Designing a nanobody against a Pseudomonas DUF1799 domain-containing protein

This site on a DUF1799 domain-containing protein from Pseudomonas poses a problem of mixed chemistry. Its largely helical surface sets aromatic rings, methionines and alanines among acidic side chains. A binder has to cover nonpolar surface without burying charges that are left unpaired.

Target sequence, possibly one domain of the protein: MTPTDLPEQTVEVWPDAWPAFRLFEALGTQWRQGSGRPTGLDYGVVPAVASMLGIDRHALAALFSDLRVMEAEALAAMAETAE

Starting nanobody (VHH): QVQLQESGGGLVQPGGSLRLSCAASGSISKLLYVGWYRQDPGKGRELVALIFINGSTVYAGSVKGRFTISRDNAKNTVYLEMSSLKPEDTAVYYCNANKIDAAGILTSFWGQGTQVTVSS

Folding the sequences together gives this model.
């Protein structure tokens, strides 16, 4: 259970999705491009996207390593799909 | 287009075990990740477990150590082995498959769900 001081603002439903996975999905439009193919996620936008998803700033540091794992797996899968 | 069919749900007593299966109509070896979500009535879907194309797994904290996700690429099937089941694990469990193309565009596919009920 995360700190819940915020739940009363609009919706009682708690996000059930794992926060790093939610962040990874939201970053689907933020792939850096090189030589016509993705090279990695744009980390510069990560704090802003996390904030829009309601992810607590203190939780973001703990999520970053999980995000990098998902990024690496996505890059590998993109390479296999291309060939 | 990937079509997913869940099976293996049912009624079990607390402490019991179940194995959920998710059979895919297409090859799962090209899917970036496949996962299981669960949903209580009137709530949003909660991530339970993911397995990525390289075999790496991620679990929700509430199920870590009790649930195991795995896949068999030859059978195009993903499994969720659930042990030490608790009443709070009662939910409809959905299989979710995610394909990413060479441009980085992710497409998700969902099954229809299978009910798991943990009750004495």
């Amino acid at each position: 259970m995360t700190p819940t001081d915020l739940p009363e603002q609009t919706v009682e439903v708690w996000p059930d999705a794992w926060p790093a996975f939610r962040l990874f999905e939201a970053l689907g439009t933020q792939w850096r491009q090189g030589s016509g193919r993705p090279t990695g996620l744009d980390y510069g936008v990560v704090p802003a996207v996390a904030s829009m998803l309601g992810i607590d700033r203190h939780a973001l540091a703990a999520l970053f390593s999980d995000l990098r794992v998902m990024e690496a797996e996505a890059l590998a899968a993109m390479a296999e799909t291309a060939e | 287009q990937v079509q997913l069919q869940e099976s293996g749900g049912g009624l079990v007593q607390p402490g019991g075990s179940l194995r959920l299966s998710c059979a895919a109509s297409g090859s799962i070896s090209k899917l970036l990740y496949v996962g299981w979500y669960r949903q209580d009535p009137g709530k949003g879907r909660e991530l339970v477990a993911l397995i990525f194309i390289n075999g790496s797994t991620v679990y929700a904290g509430s199920v870590k150590g009790r649930f195991t996700i795995s896949r068999d690429n030859a059978k195009n099937t993903v499994y969720l082995e659930m042990s030490s089941l608790k009443p709070e694990d009662t939910a409809v469990y959905y299989c979710n498959a995610n394909k990413i193309d060479a441009a980085g565009i992710l497409t998700s596919f969902w099954g229809q769900g299978t009910q798991v009920t943990v009750s004495s």

Numbering is sequential along each chain and follows no antibody scheme. All structures and changes in binding described here are predicted, not measured.

At the start, binder Tyr33, Leu47, Leu50 and Val58 together cover target Trp18 and Phe21. Binder Leu32, Phe52 and Asn54 gather around target Glu73, while binder Ile100 and Ala102 meet the target helix from Ala77 to Ala82. Each design is made from the running best, initially this nanobody.

1. Predicted engagement of the target by the D101S+G104P variant wanes. In the starting binder's CDR3, Asp101 grazes target Met78 and Thr81, and Gly104 grazes target Gly28, Trp31, Pro38 and Met78. The variant cannot be placed reliably. Proline may restrict a loop that needs glycine's flexibility, or the loop may depend on aspartate. Neither substitution is kept.

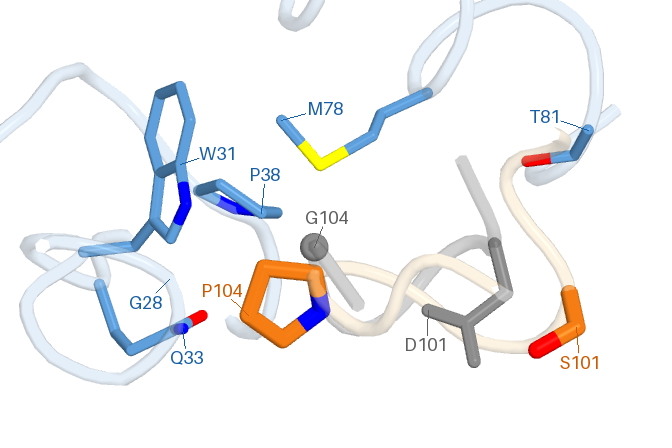
Binder D101S+G104P is shown with old side chains in gray, new ones in orange, and target residues including Trp31, Pro38, Met78 and Thr81 in blue. In every panel, a dashed line is a polar contact in that particular model; the text counts only contacts that most of the models share.

2. Y33F+L106R gives a binder predicted to be far better than the running best. In CDR1, Phe33 rests on target Phe21 as tyrosine does, without the hydroxyl. In CDR3, Leu106 has no consistent partner, whereas Arg106 forms a salt bridge with target Glu25. The pose shifts, bringing binder Lys30 and Ile53 against target Glu80 and giving Ile53 a backbone hydrogen bond to target Glu73. Charge pairing and a less polar ring could both help, but their effects are not separated. Both substitutions carry forward.

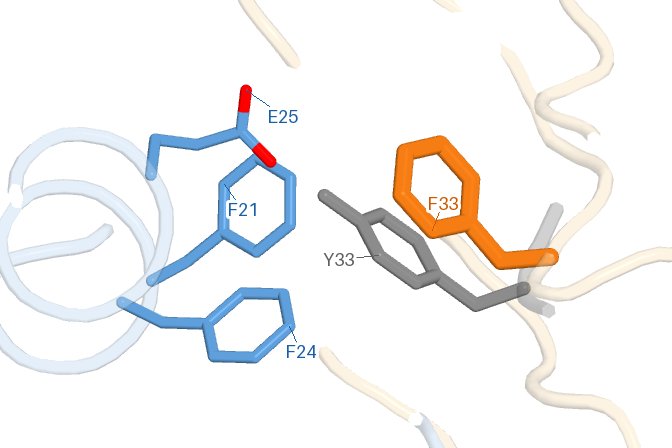
Binder Y33F is shown with target Phe21, Phe24 and Glu25.

3. Variant I100W brings a large loss of predicted affinity. Ile100, in the binder's CDR3, fits against target Ala77 and Met78, and with tryptophan no dependable pose emerges. The indole is probably too bulky to sit so close to the helix. Isoleucine stays.

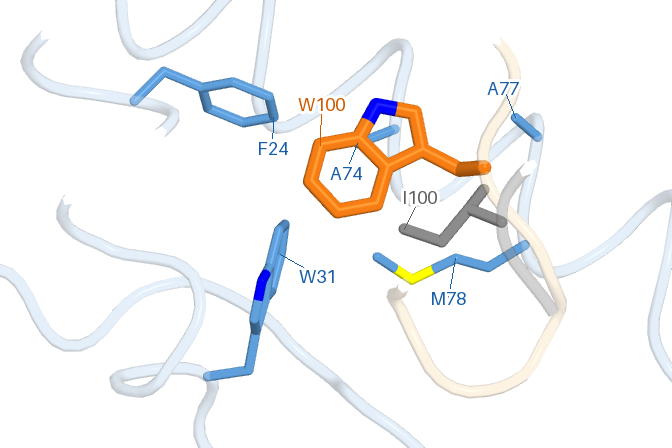
Binder I100W is shown with target Phe24, Trp31, Ala74, Ala77 and Met78.

4. The modelled interface for L32Q+R106I is far worse than that of the running best. Binder Leu32, in CDR1, contacts target Phe24, Glu73, Ala74 and Ala77, but glutamine retains only Glu73. Binder Ile106 gives up the salt bridge to target Glu25 and lies against Phe21 and Phe24 in a different pose. That new nonpolar contact apparently cannot offset the losses, and both substitutions are dropped.

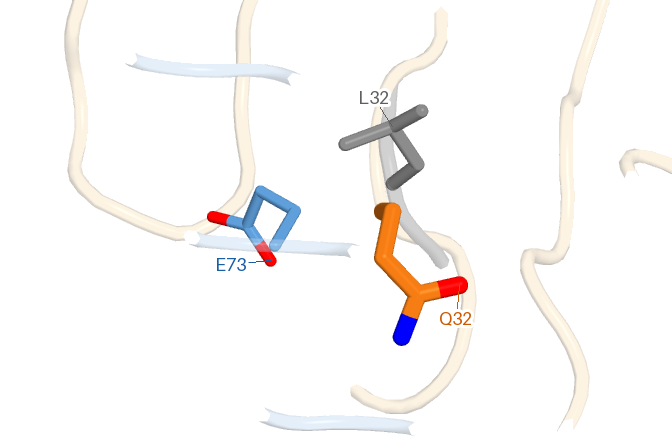
Binder L32Q is shown with target Glu73, with the old binder laid onto the new pose.

5. For predicted binding, D101E+G104S is very harmful. Binder Asp101 only brushes target Met78 and Thr81, as Gly104 does Pro38 and Met78, yet the variant has no reliable pose. Such light contacts do not explain the loss. As in design 1, a disturbed CDR3 shape is plausible, and the running best stands.

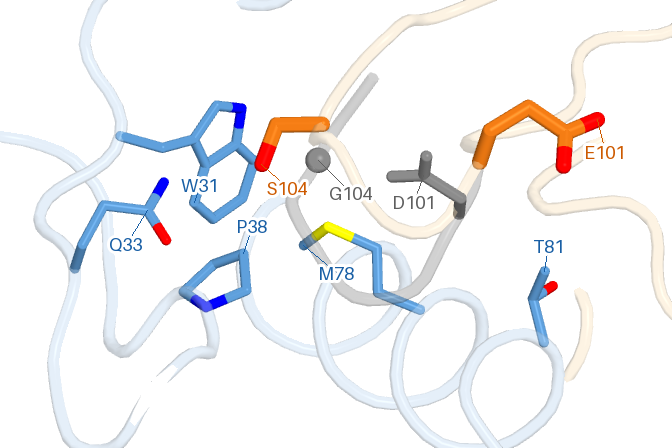
Binder D101E+G104S is shown with target Trp31, Gln33, Pro38, Met78 and Thr81.

6. K30L+Y59H is expected to make the binder far less potent than the running best. Binder Lys30, in CDR1, lies against target Glu80, and Tyr59, in CDR2, skims target Ala17 and Trp18. The variant's placement is uncertain. Removing a positive charge beside an acidic residue may be costly, though histidine could share responsibility. Neither is retained.

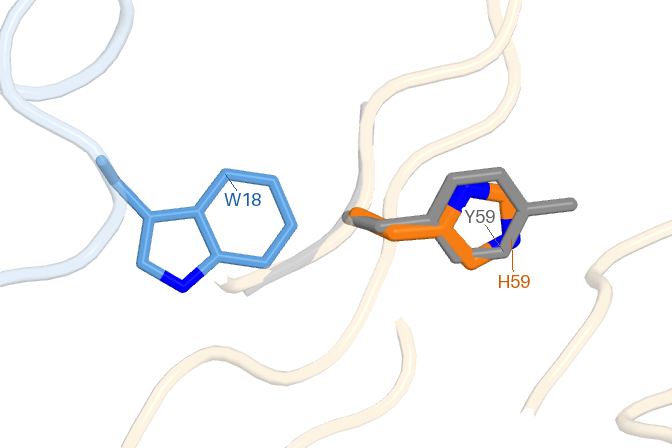
Binder Y59H is shown with target Trp18, with the variant laid onto the earlier pose.

7. Modelled engagement by the L32N+L50V variant falls sharply. Binder Leu32 spans target Phe24 and the helix around Ala74, while Leu50, in CDR2, meets target Phe21. No trustworthy pose remains once both are shortened and position 32 turns polar, which suggests a loss of hydrophobic packing. Both leucines stay.

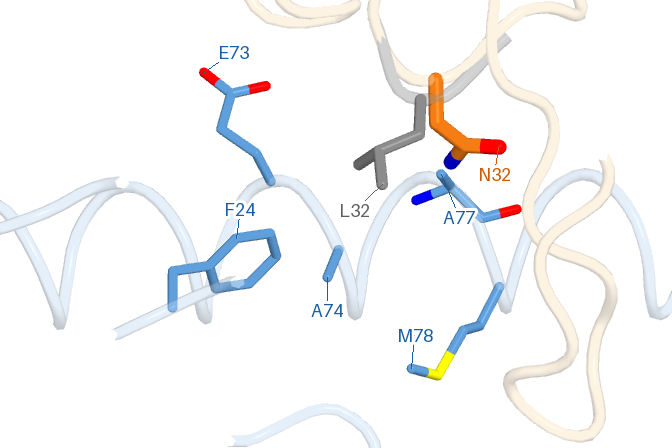
Binder L32N is shown with target Phe24, Glu73, Ala74, Ala77 and Met78, with the variant laid onto the earlier pose.

8. With N54R+V58I, the nanobody is predicted to bind better than the running best. Both positions are in CDR2. Arg54 preserves asparagine's packing and backbone hydrogen bond with target Glu73 and also reaches Ala76. Val58 hardly reaches target Trp18 and Met70, whereas Ile58 settles against Phe21 and Met70. The longer side chains probably fill the interface better, and arginine suits the acidic surroundings. They carry forward together.

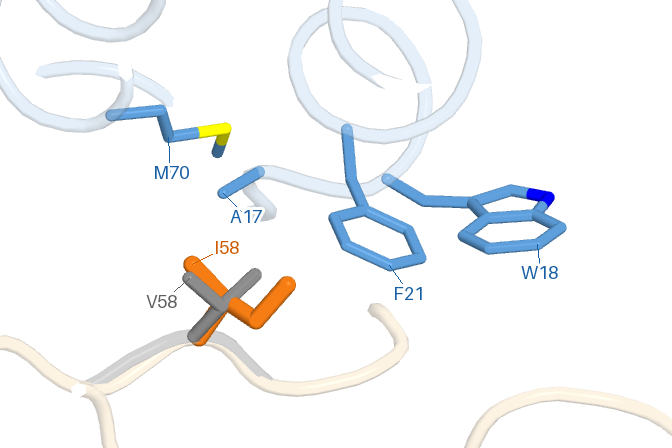
Binder V58I is shown with target Ala17, Trp18, Phe21 and Met70.

9. Variant F52H+A102L shows a large drop in predicted affinity. Binder Phe52, in CDR2, bridges target Phe21, Met70 and Glu73. Binder Ala102, in CDR3, touches target Ala82 and makes a backbone hydrogen bond to Thr81. The variant yields no credible pose. Histidine may be too polar for the first site, or leucine too large for the second, and both are discarded.

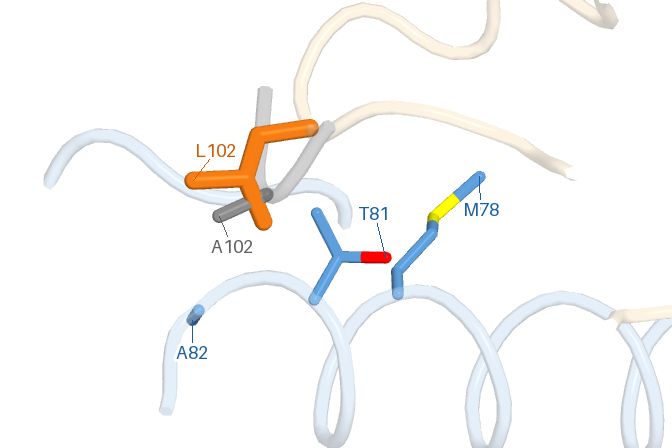
Binder A102L is shown with target Met78, Thr81 and Ala82.

10. The computed interface for L50Y+I100Y is far poorer than that of the running best. Binder Tyr50 still meets target Phe21. Binder Tyr100 keeps target Met78, exchanges Ala77 for Ala74 and adds a backbone hydrogen bond to Thr81, while binder Lys30 loses target Glu80. These changes hardly account for so large a decline, although crowding by the rings is possible. The running best is unchanged.

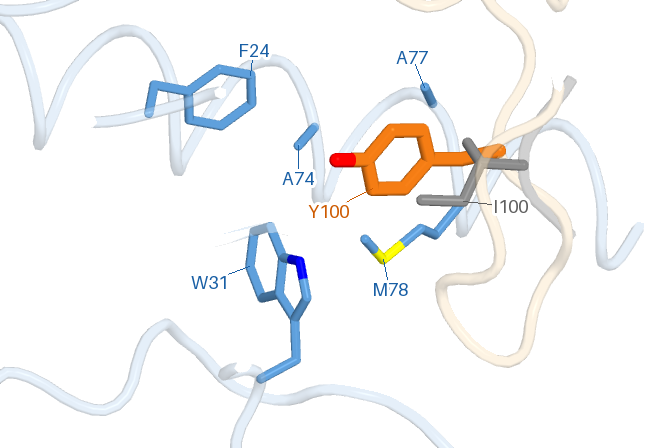
Binder I100Y is shown with target Phe24, Trp31, Ala74, Ala77 and Met78.

11. For modelled binding, I100K+D101S is strongly detrimental. The binder's Ile100 packing against target Ala77 and Met78, and its marginal Asp101 contacts, give way to an unresolved pose. Lysine would put a charge on a nonpolar patch, but D101S also appears in design 1 and may contribute. Neither carries forward.

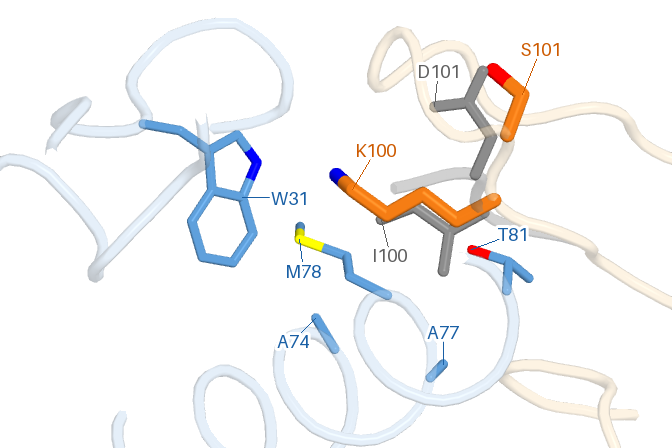
Binder I100K+D101S is shown with target Trp31, Ala74, Ala77, Met78 and Thr81, with the variant laid onto the earlier pose.

12. Y59T is expected to leave the binder about as potent as the running best. Binder Tyr59 makes only glancing contact with target Ala17 and Trp18, and threonine makes none that persists. The ring seems to contribute little at this edge. With no clear gain, tyrosine stays.

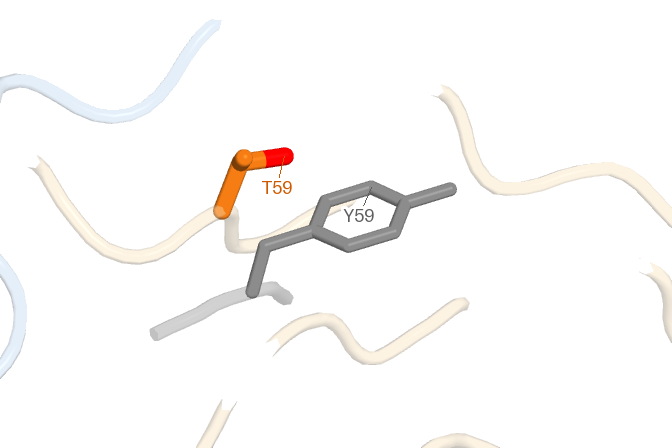
Binder Y59T is shown with no target residue close enough to be drawn.

13. Predicted engagement by the L50I+F52V variant weakens greatly. Binder Leu50 and Phe52 both press on target Phe21, and Phe52 also covers Met70 and Glu73. The variant cannot be positioned with confidence. Both replacements are nonpolar, so shape probably matters: each branches close to the backbone, and valine lacks the ring's reach. Both are dropped.

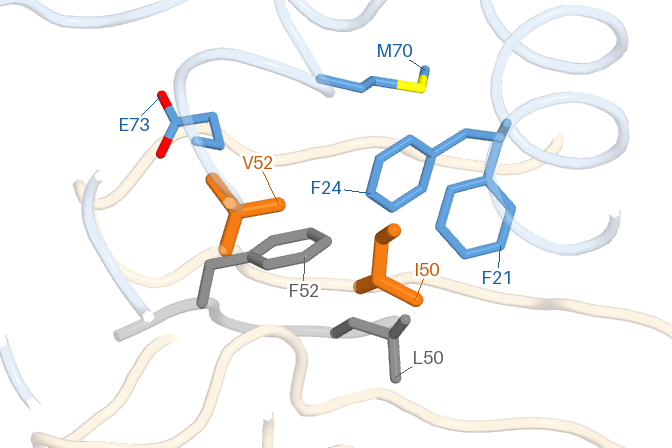
Binder L50I+F52V is shown with target Phe21, Phe24, Met70 and Glu73.

14. R54N+R106K gives a binder predicted to be far poorer than the running best. Binder Lys106 still pairs with target Glu25, and the restored Asn54 keeps its contacts with target Glu73, adding a hydrogen bond but losing Ala76. Elsewhere, the binder's Lys30 and Ile53 contacts gained in design 2 disappear. Since they coexist with Asn54 in that design, Arg106 may support the pose in a way lysine cannot, though this is not tested alone. Both arginines stay.

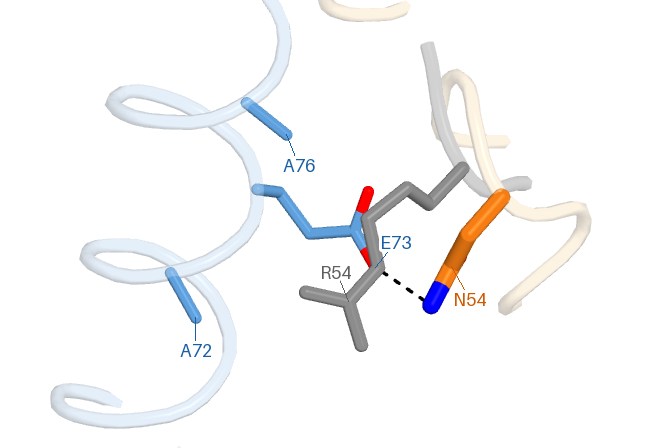
Binder R54N is shown with target Ala72, Glu73 and Ala76.

15. Variant S56Y brings a gain in predicted affinity. Binder Ser56, in CDR2, contacts only target Glu73, through packing and hydrogen bonds. Tyrosine gives up those bonds, lies across target Val69, Met70 and Glu73, and hydrogen-bonds to Asp66. Its ring likely covers more nonpolar surface while its hydroxyl finds an acidic partner. This substitution carries forward.

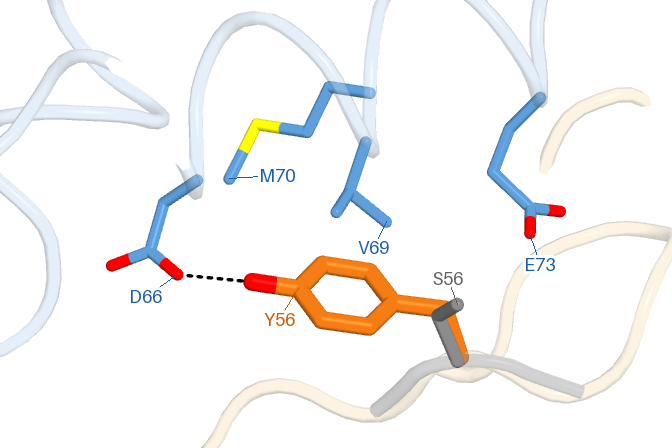
Binder S56Y is shown with target Asp66, Val69, Met70 and Glu73.

16. The modelled interface for F52K+D101I is far worse than that of the running best. In a different pose, binder Lys52 leaves target Phe21, Met70 and Glu73 for contact with Trp18 and a salt bridge to Asp66. Binder position 101 remains peripheral, grazing target Ala77 instead of Met78 and Thr81. The new charge pair apparently cannot replace the aromatic packing, although losing Asp101 may also matter. Neither substitution is kept.

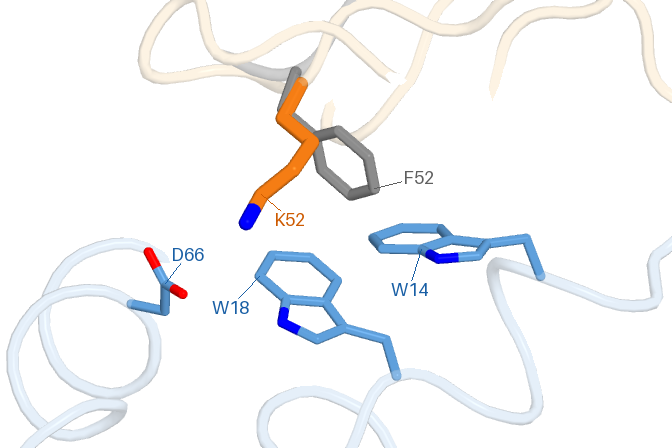
Binder F52K is shown with target Trp14, Trp18 and Asp66, with the old binder laid onto the new pose.

The overall best is design 15, carrying Y33F+N54R+S56Y+V58I+L106R. It is predicted to bind far better than the starting nanobody, and its interface is modelled with moderate confidence.

Final sequence: QVQLQESGGGLVQPGGSLRLSCAASGSISKLLFVGWYRQDPGKGRELVALIFIRGYTIYAGSVKGRFTISRDNAKNTVYLEMSSLKPEDTAVYYCNANKIDAAGIRTSFWGQGTQVTVSS

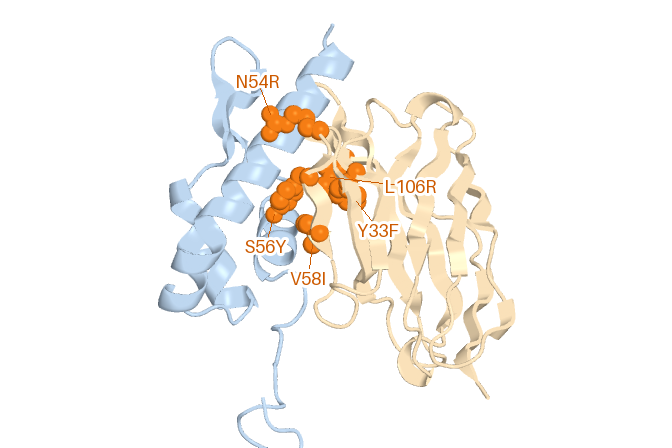
The whole final complex is shown with the target in pale blue, the binder in pale orange and the side chains that differ from the start as orange spheres.

The predictions favor a closely fitted nonpolar core. Binder Phe33, Leu47, Leu50, Phe52 and Ile58 surround target Phe21, with some extending to Trp18 or Met70. Binder Leu32 and Ile100 supply medium-sized aliphatic side chains for the target patch of Phe24, Ala74, Ala77 and Met78. Around this core, the predictions favor partners for the target's acids: binder Arg106 for Glu25, Arg54 for Glu73, Lys30 for Glu80 and Glu83, and Tyr56 for Asp66.

They argue against tryptophan at binder position 100. The other cautions rest on paired substitutions and are less certain: avoid tyrosine or lysine at 100, polar residues at 32 and 52, reshaped side chains at 50 and 52, and replacement of Lys30 or Arg106. Binder Asp101 and Gly104 are best left alone despite their slight contacts, as is the small Ala102, whereas position 59 tolerates threonine.